Mutating a nanobody against a Streptomyces DUF952 protein

The surface this nanobody covers on its target, a DUF952 domain-containing protein from Streptomyces, runs from a helix and loop near the N-terminus, across a short strand, to the C-terminal tail. Nothing here has been tested at the bench: structures and outcomes alike are computed.

The target sequence: MLFHVVPLDDWLHAPDRPYAPRALAEEGFIPCTADEELALAVADAHFRDAVGPVMALMIDERRLDARVCWEPAPRIHGRVNRSAVAGMLEVRRDADGRAVEFALWS

The starting nanobody: EVQLVESGGGLVQPGGSLRLSCAASGRPVSELFVGWFRQAPGQEREFVALITGIDGRTDYSDSAKGRFTISRDNAKNTVYLQMNSLKPEDTGVYFCAAWEPGQPTPTYWGQGTQVTVSS

Numbering is sequential along each chain, not by an antibody scheme. The binder's framework lies against target Leu12 and the Ala14 to Arg17 loop, CDR1 meets the tail at Trp105 and Ser106, CDR2 reaches Leu8, Pro53 and Glu90, and CDR3 extends from Trp105 to Trp11 and Arg82. Mutations are always in the binder, and each trial is compared with the parent sequence, the best design up to that point.

The first trial makes Leu50Tyr and Arg57Lys in CDR2, where the leucine rests on target Leu8 and the arginine forms a salt bridge with Glu90. If the binder takes these on, its engagement will likely be impaired. Tyr50 adds target Leu12, but Lys57 finds no steady partner and the framework's backbone hydrogen bond to Ala14 goes. Either mutation could be responsible.

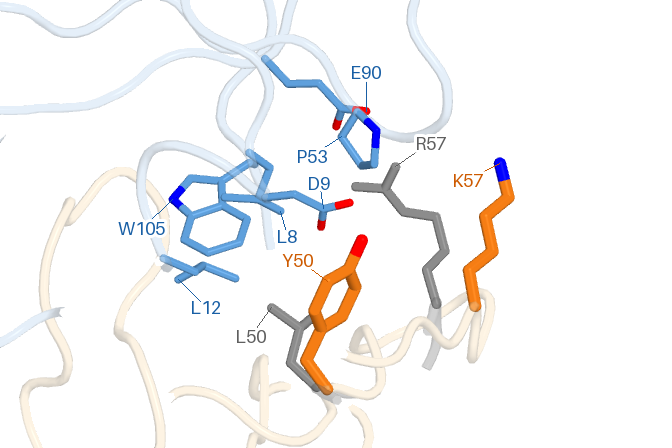
Leu50Tyr and Arg57Lys near target Leu8, Leu12 and Glu90, with old side chains gray, new ones orange and target residues blue. Each close-up shows one of several predicted models, with close polar atoms joined by dashes; only those that persist from model to model count as bonds in the text.

Next come Asp59Gly in CDR2 and Pro101Ile in CDR3. The aspartate touches target Pro53, while the proline only grazes the tail. The prediction is that binding is flat. Gly59 loses its contact, Ile101 settles against target Trp105, and the pose shifts, bringing other CDR2 residues onto Pro53. Gains and losses may cancel.

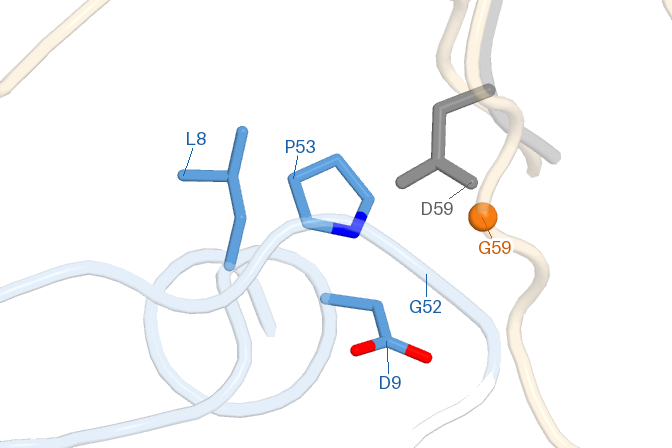
Asp59Gly with target Leu8, Asp9 and Pro53.

Leu50Phe and Pro101Phe replace the same leucine on target Leu8 and the proline beside the tail. With these in place, predicted binding falls. Phe50 spreads over target Leu8, Leu12 and Pro53, and Phe101 meets Ser106, but the hydrogen bond to Ala14 disappears again. A ring at 50 may disturb the framework's seating.

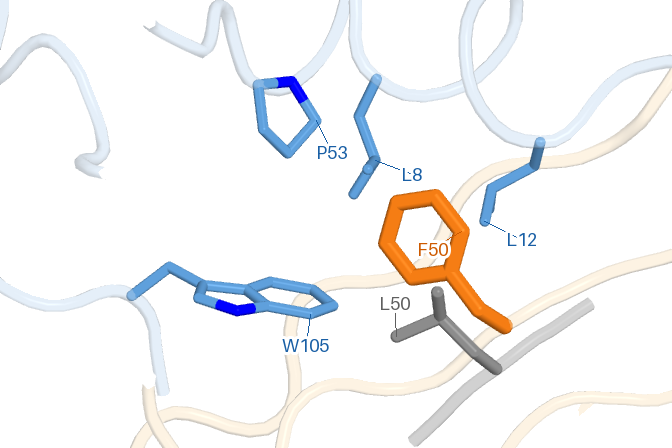
Leu50Phe with target Leu8, Leu12, Pro53 and Trp105.

Asp59Arg changes the residue on target Pro53, and Trp99Ile a CDR3 tryptophan that just brushes target Trp105. The pair is modelled as far worse than the parent sequence. Arg59 gains target Leu8 and a salt bridge to Glu90, and Ile99 still only brushes the tail, so the contacts don't explain the drop. Perhaps the tryptophan supports CDR3 itself.

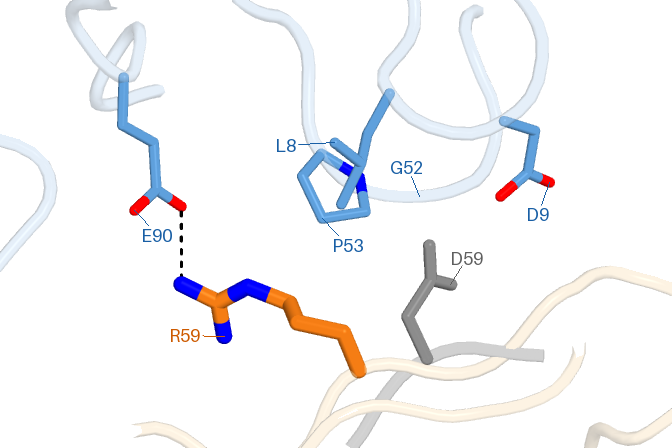
Asp59Arg with target Leu8, Pro53 and Glu90.

Phe33Asn in CDR1 replaces a ring lying on target Trp105 and Ser106, and Thr52Leu in CDR2 a residue at their fringe. Predicted binding holds steady. Asn33 keeps both contacts and Leu52 reaches Trp105, so the ring seems dispensable, at least with leucine alongside.

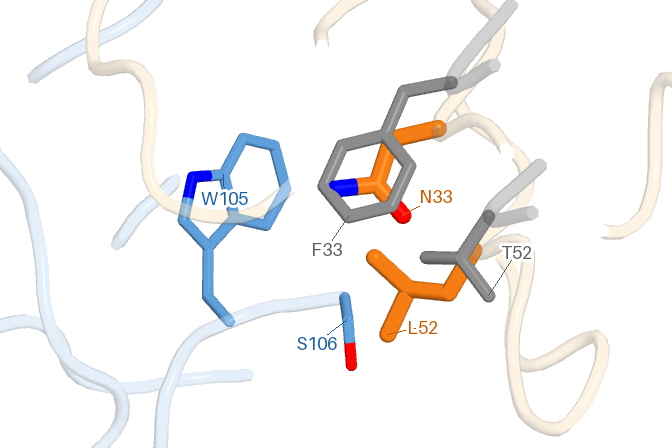
Phe33Asn and Thr52Leu with target Trp105 and Ser106.

Arg57Tyr alters the partner of target Glu90, and Gly102Leu a CDR3 glycine whose backbone hydrogen-bonds to that of target Trp105. Together they will likely impair engagement severely. No reliable binding geometry emerges, so there are no new contacts to read. A side chain at 102 may obstruct the backbone pairing, though Tyr57 could contribute.

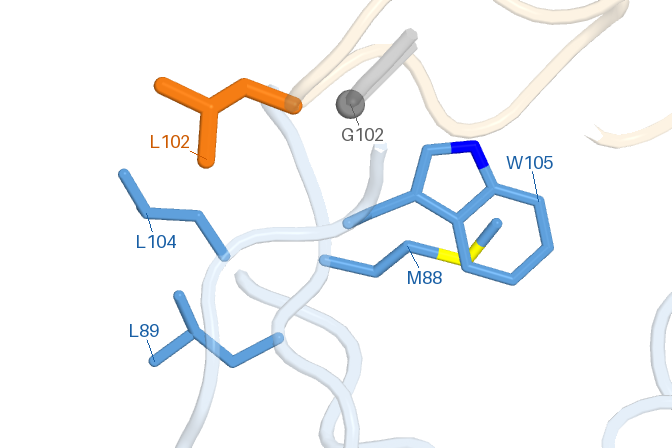
Gly102Leu with target Met88, Leu104 and Trp105.

Gln103Ser and Thr105Leu both sit in CDR3, the glutamine skimming target Met88 and Trp105, the threonine touching Arg82. Here the prediction is that binding is up, and this becomes the parent sequence. Ser103 stays peripheral, while the binder's Leu105 keeps Arg82 and adds target Trp11. Leucine against an indole ring is a plausible hydrophobic gain, although neither mutation is tried alone.

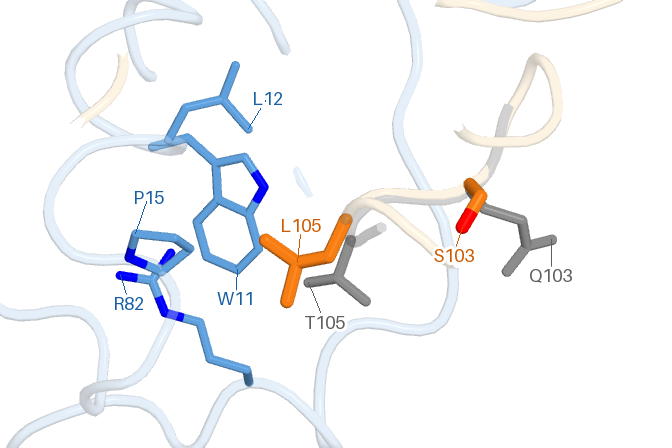
Thr105Leu and Gln103Ser with target Trp11, Leu12, Pro15 and Arg82.

Phe33Ile and Thr52Arg return to the tail, where the phenylalanine covers target Trp105 and Ser106 and the threonine now touches Trp105. With both in place, predicted binding rises, and both are carried forward. Ile33 keeps the ring's contacts. Arg52 lies along the same residues and forms a salt bridge with target Glu90, while the binder's Gly102 gains a backbone hydrogen bond to Met88. Arginine probably suits this spot because its long stem can cover the tail while its charge reaches the acid.

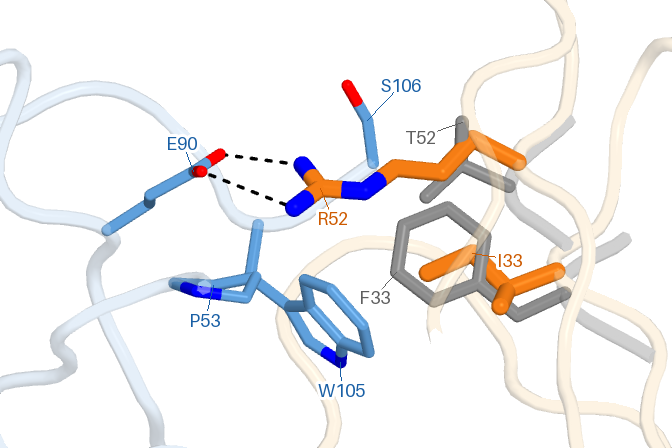
Thr52Arg and Phe33Ile with target Glu90, Trp105 and Ser106.

Arg52Asp reverses that charge, and Gly102Ala adds a methyl where the backbone bonds to target Met88 and Trp105. The computed result is far worse than the parent sequence. Asp52 hydrogen-bonds to target Ser106 but gives up Glu90 and Trp105, and Ala102 loses Met88. An acid near Glu90 and crowding at the glycine could both cost something.

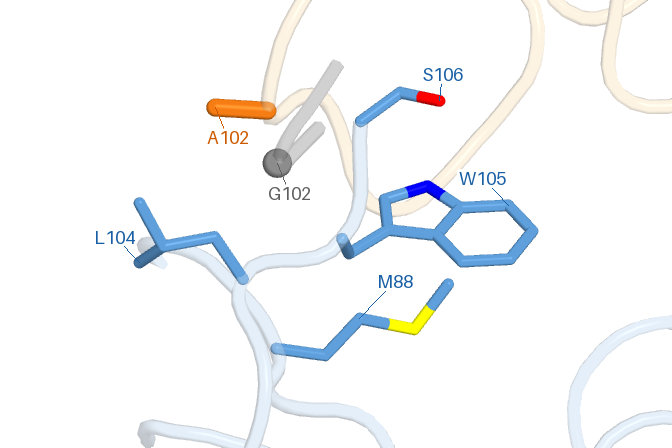
Gly102Ala with target Met88, Trp105 and Ser106.

Gly102Asp changes that glycine again, alongside Ser103Ile, at a serine now making a backbone hydrogen bond with target Trp105. Predicted binding deteriorates. Asp102 has no lasting contact and Ile103 only skims Trp105, suggesting that the loop no longer fits closely against the target's backbone.

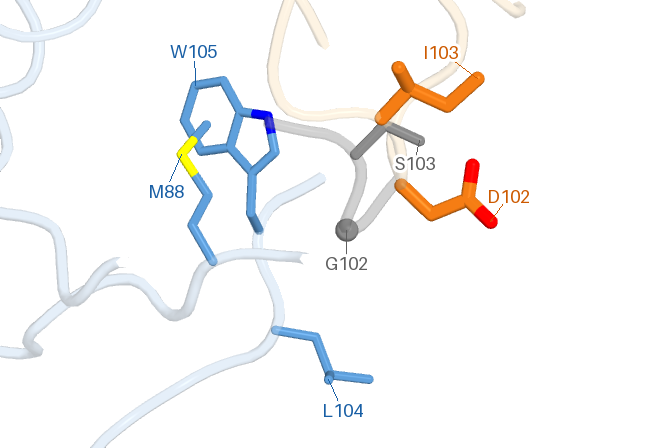
Gly102Asp and Ser103Ile with target Met88, Leu104 and Trp105.

Ile33Thr alters a contact with the tail, and Pro104Val a CDR3 proline nestled among target Trp11, Val85, Gly87 and Met88, its backbone hydrogen-bonded to Trp11. Engagement will likely be preserved. Thr33 hydrogen-bonds to the backbone of target Ser106, and Val104 reproduces the proline's contacts, presumably because it is similarly compact and nonpolar.

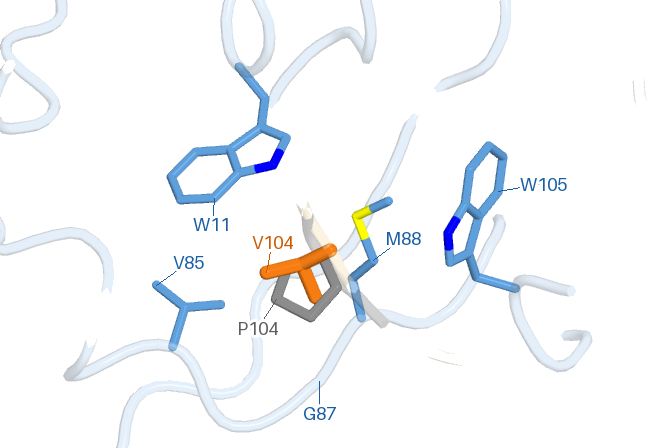
Pro104Val with target Trp11, Val85, Gly87 and Met88.

Ile33Met varies the same tail contact, while Asp59His replaces an acid that touches target Pro53 and sits near the like-charged Asp9. The prediction is flat. Met33 still covers the tail, and His59 adds target Leu8 and a hydrogen bond to Asp9. Other tail contacts slip, perhaps offsetting any relief from repulsion.

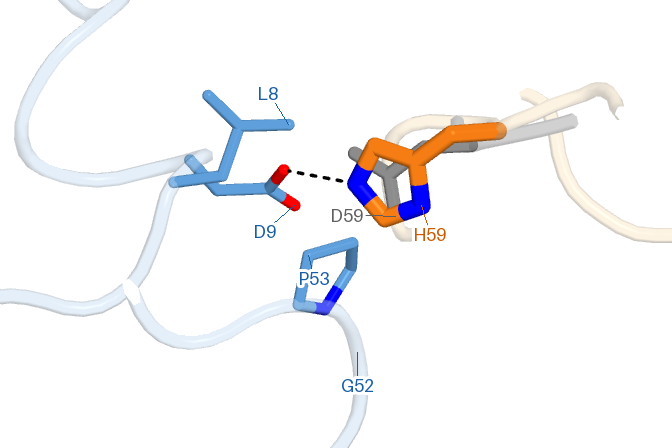
Asp59His with target Leu8, Asp9 and Pro53.

Arg52Asn replaces the arginine spanning target Glu90 and the tail, and Asp59Leu the acid by Pro53 and Asp9. With these in place, predicted binding falls. Asn52 keeps only a hydrogen bond to the backbone of target Ser106, and Leu59 touches Leu8 and Asp9. Losing the arginine is the likelier cause, since other changes at 59 have been tolerated.

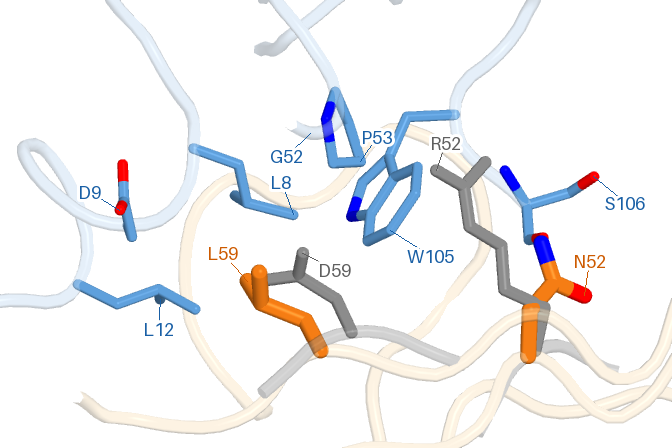
Asp59Leu and Arg52Asn with target Leu8, Asp9, Trp105 and Ser106.

Gly53Ala changes a CDR2 glycine just within reach of target Ser106, and Thr107Asp a CDR3 residue with no steady partner. The pair is modelled as better and becomes the parent sequence. Ala53 makes a backbone hydrogen bond with that of Ser106, possibly because alanine restricts the loop to a suitable conformation. Asp107 remains out of contact, its share unknown. The gain comes even though the binder's Arg57 lets go of Glu90.

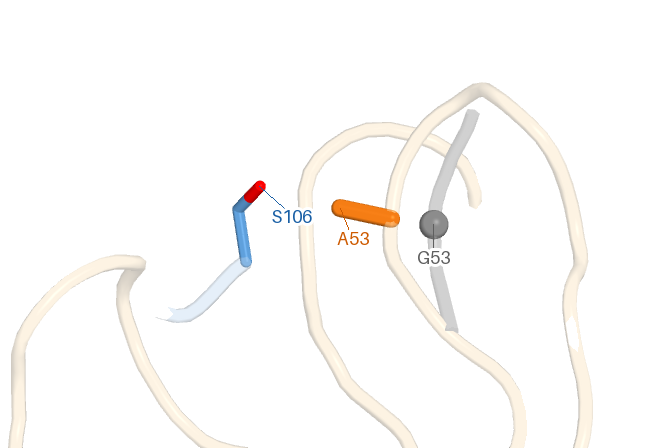
Gly53Ala with target Ser106.

Asp59Ser revisits the contact with target Pro53, and Pro104Glu the proline against Trp11, Val85 and Gly87. Predicted binding deteriorates. Ser59 keeps Pro53, and Glu104 adds target Met88 and a hydrogen bond to the Gly87 backbone, but the binder's Gly102 loses its bond to Met88. A longer, charged side chain may fit this largely nonpolar site poorly.

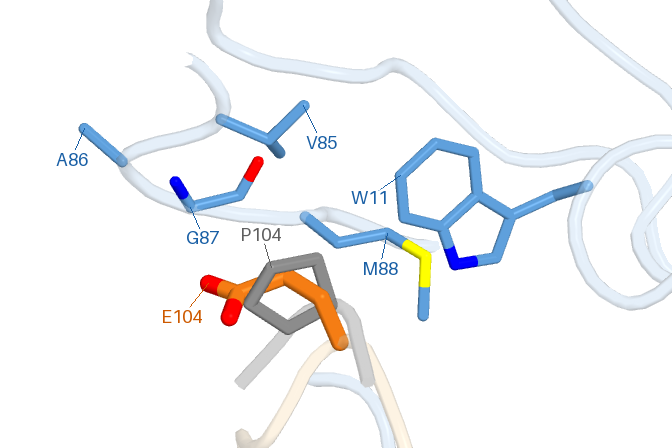
Pro104Glu with target Trp11, Val85, Gly87 and Met88.

Pro28Thr changes a CDR1 residue with no regular target contact, and Ser103Arg the serine bonded through backbone to target Trp105. Engagement will likely be preserved. Thr28 stays clear and Arg103 keeps the hydrogen bond, which suggests that this bond does not need serine's side chain.

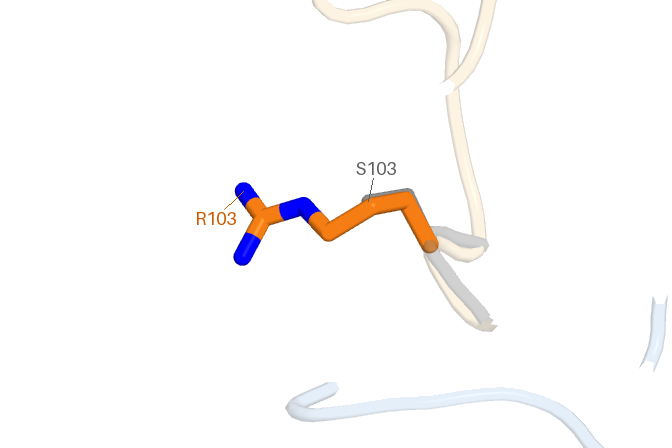
Ser103Arg, with no target residue close enough to be drawn.

Leu50Ile alters a leucine now resting on target Trp105, and Pro104Leu the proline by Trp11, Val85 and Gly87. Here the prediction is that binding is sharply down. Both replacements keep those contacts, but the backbone bonds from binder Gly102 to target Met88 and from Ala53 to Ser106 are lost. Leucine may be too large where valine fitted, though the branching of Ile50 could also matter.

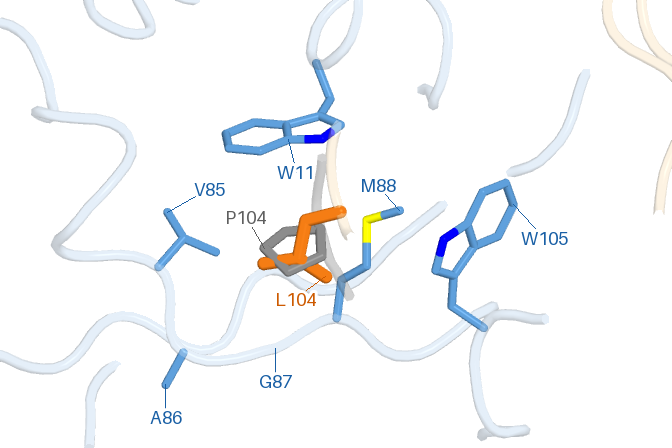
Pro104Leu with target Trp11, Val85, Gly87 and Met88.

Ile33Asn changes the isoleucine on the tail, and Trp99Met a tryptophan now spanning target Leu12 and Trp105. With these in place, predicted binding falls. Asn33 only grazes the tail, Met99 loses Leu12, and the binder's Ala53 loses its bond to Ser106. Asparagine at 33 was tolerated in an earlier setting, so suspicion leans toward the missing tryptophan.

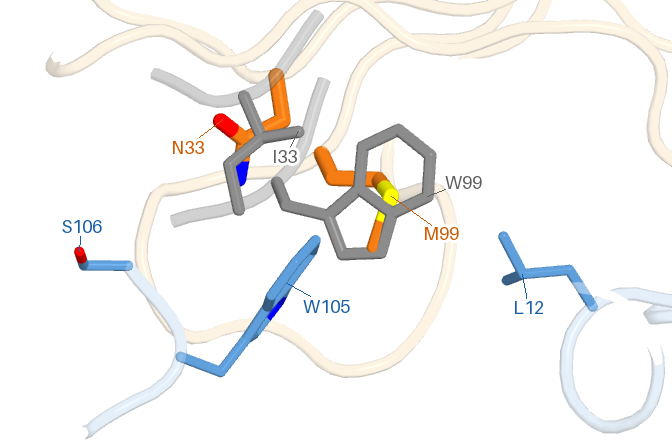
Ile33Asn and Trp99Met with target Leu12, Trp105 and Ser106.

The best design overall therefore carries Phe33Ile, Thr52Arg, Gly53Ala, Gln103Ser, Thr105Leu and Thr107Asp. It is predicted to bind far better than the starting nanobody, with a confidently modelled interface.

Its sequence: EVQLVESGGGLVQPGGSLRLSCAASGRPVSELIVGWFRQAPGQEREFVALIRAIDGRTDYSDSAKGRFTISRDNAKNTVYLQMNSLKPEDTGVYFCAAWEPGSPLPDYWGQGTQVTVSS

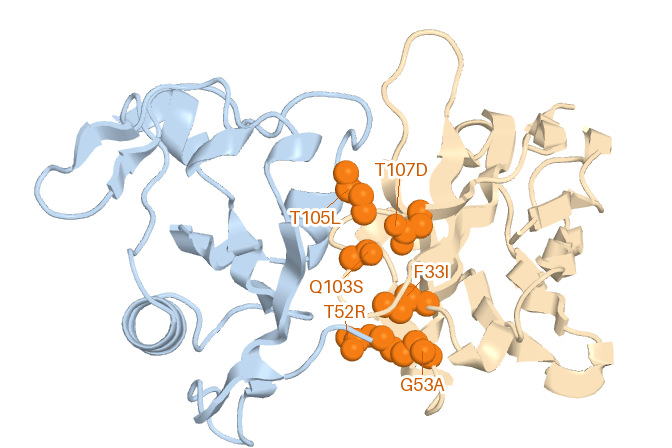
The final complex, with the target pale blue, the binder pale orange and side chains that differ from the start as orange spheres.

For this target, the predictions favor a binder that holds the tail from both CDR2 and CDR3. They favor arginine at binder position 52, covering target Trp105 and pairing with Glu90, alanine at 53 bonding to the Ser106 backbone, and glycine at 102 pairing with the backbones of Met88 and Trp105. Toward target Trp11, they favor compact proline or valine at 104 and hydrophobic leucine at 105. Leu50 and Trp99 look worth keeping, as do the framework's Phe37 and Phe47 on target Leu12 and its Glu44 and Arg45 opposite Arg17 and Asp16. Positions 33, 59 and 103 appear more forgiving.

The predictions disfavor any side chain tried at 102, aspartate or asparagine in place of Arg52, rings at 50, and longer residues at 104. Because mutations come in pairs, each assignment is an inference, but the recurring pattern is that extra side-chain contacts seldom help when backbone hydrogen bonds are lost along the way.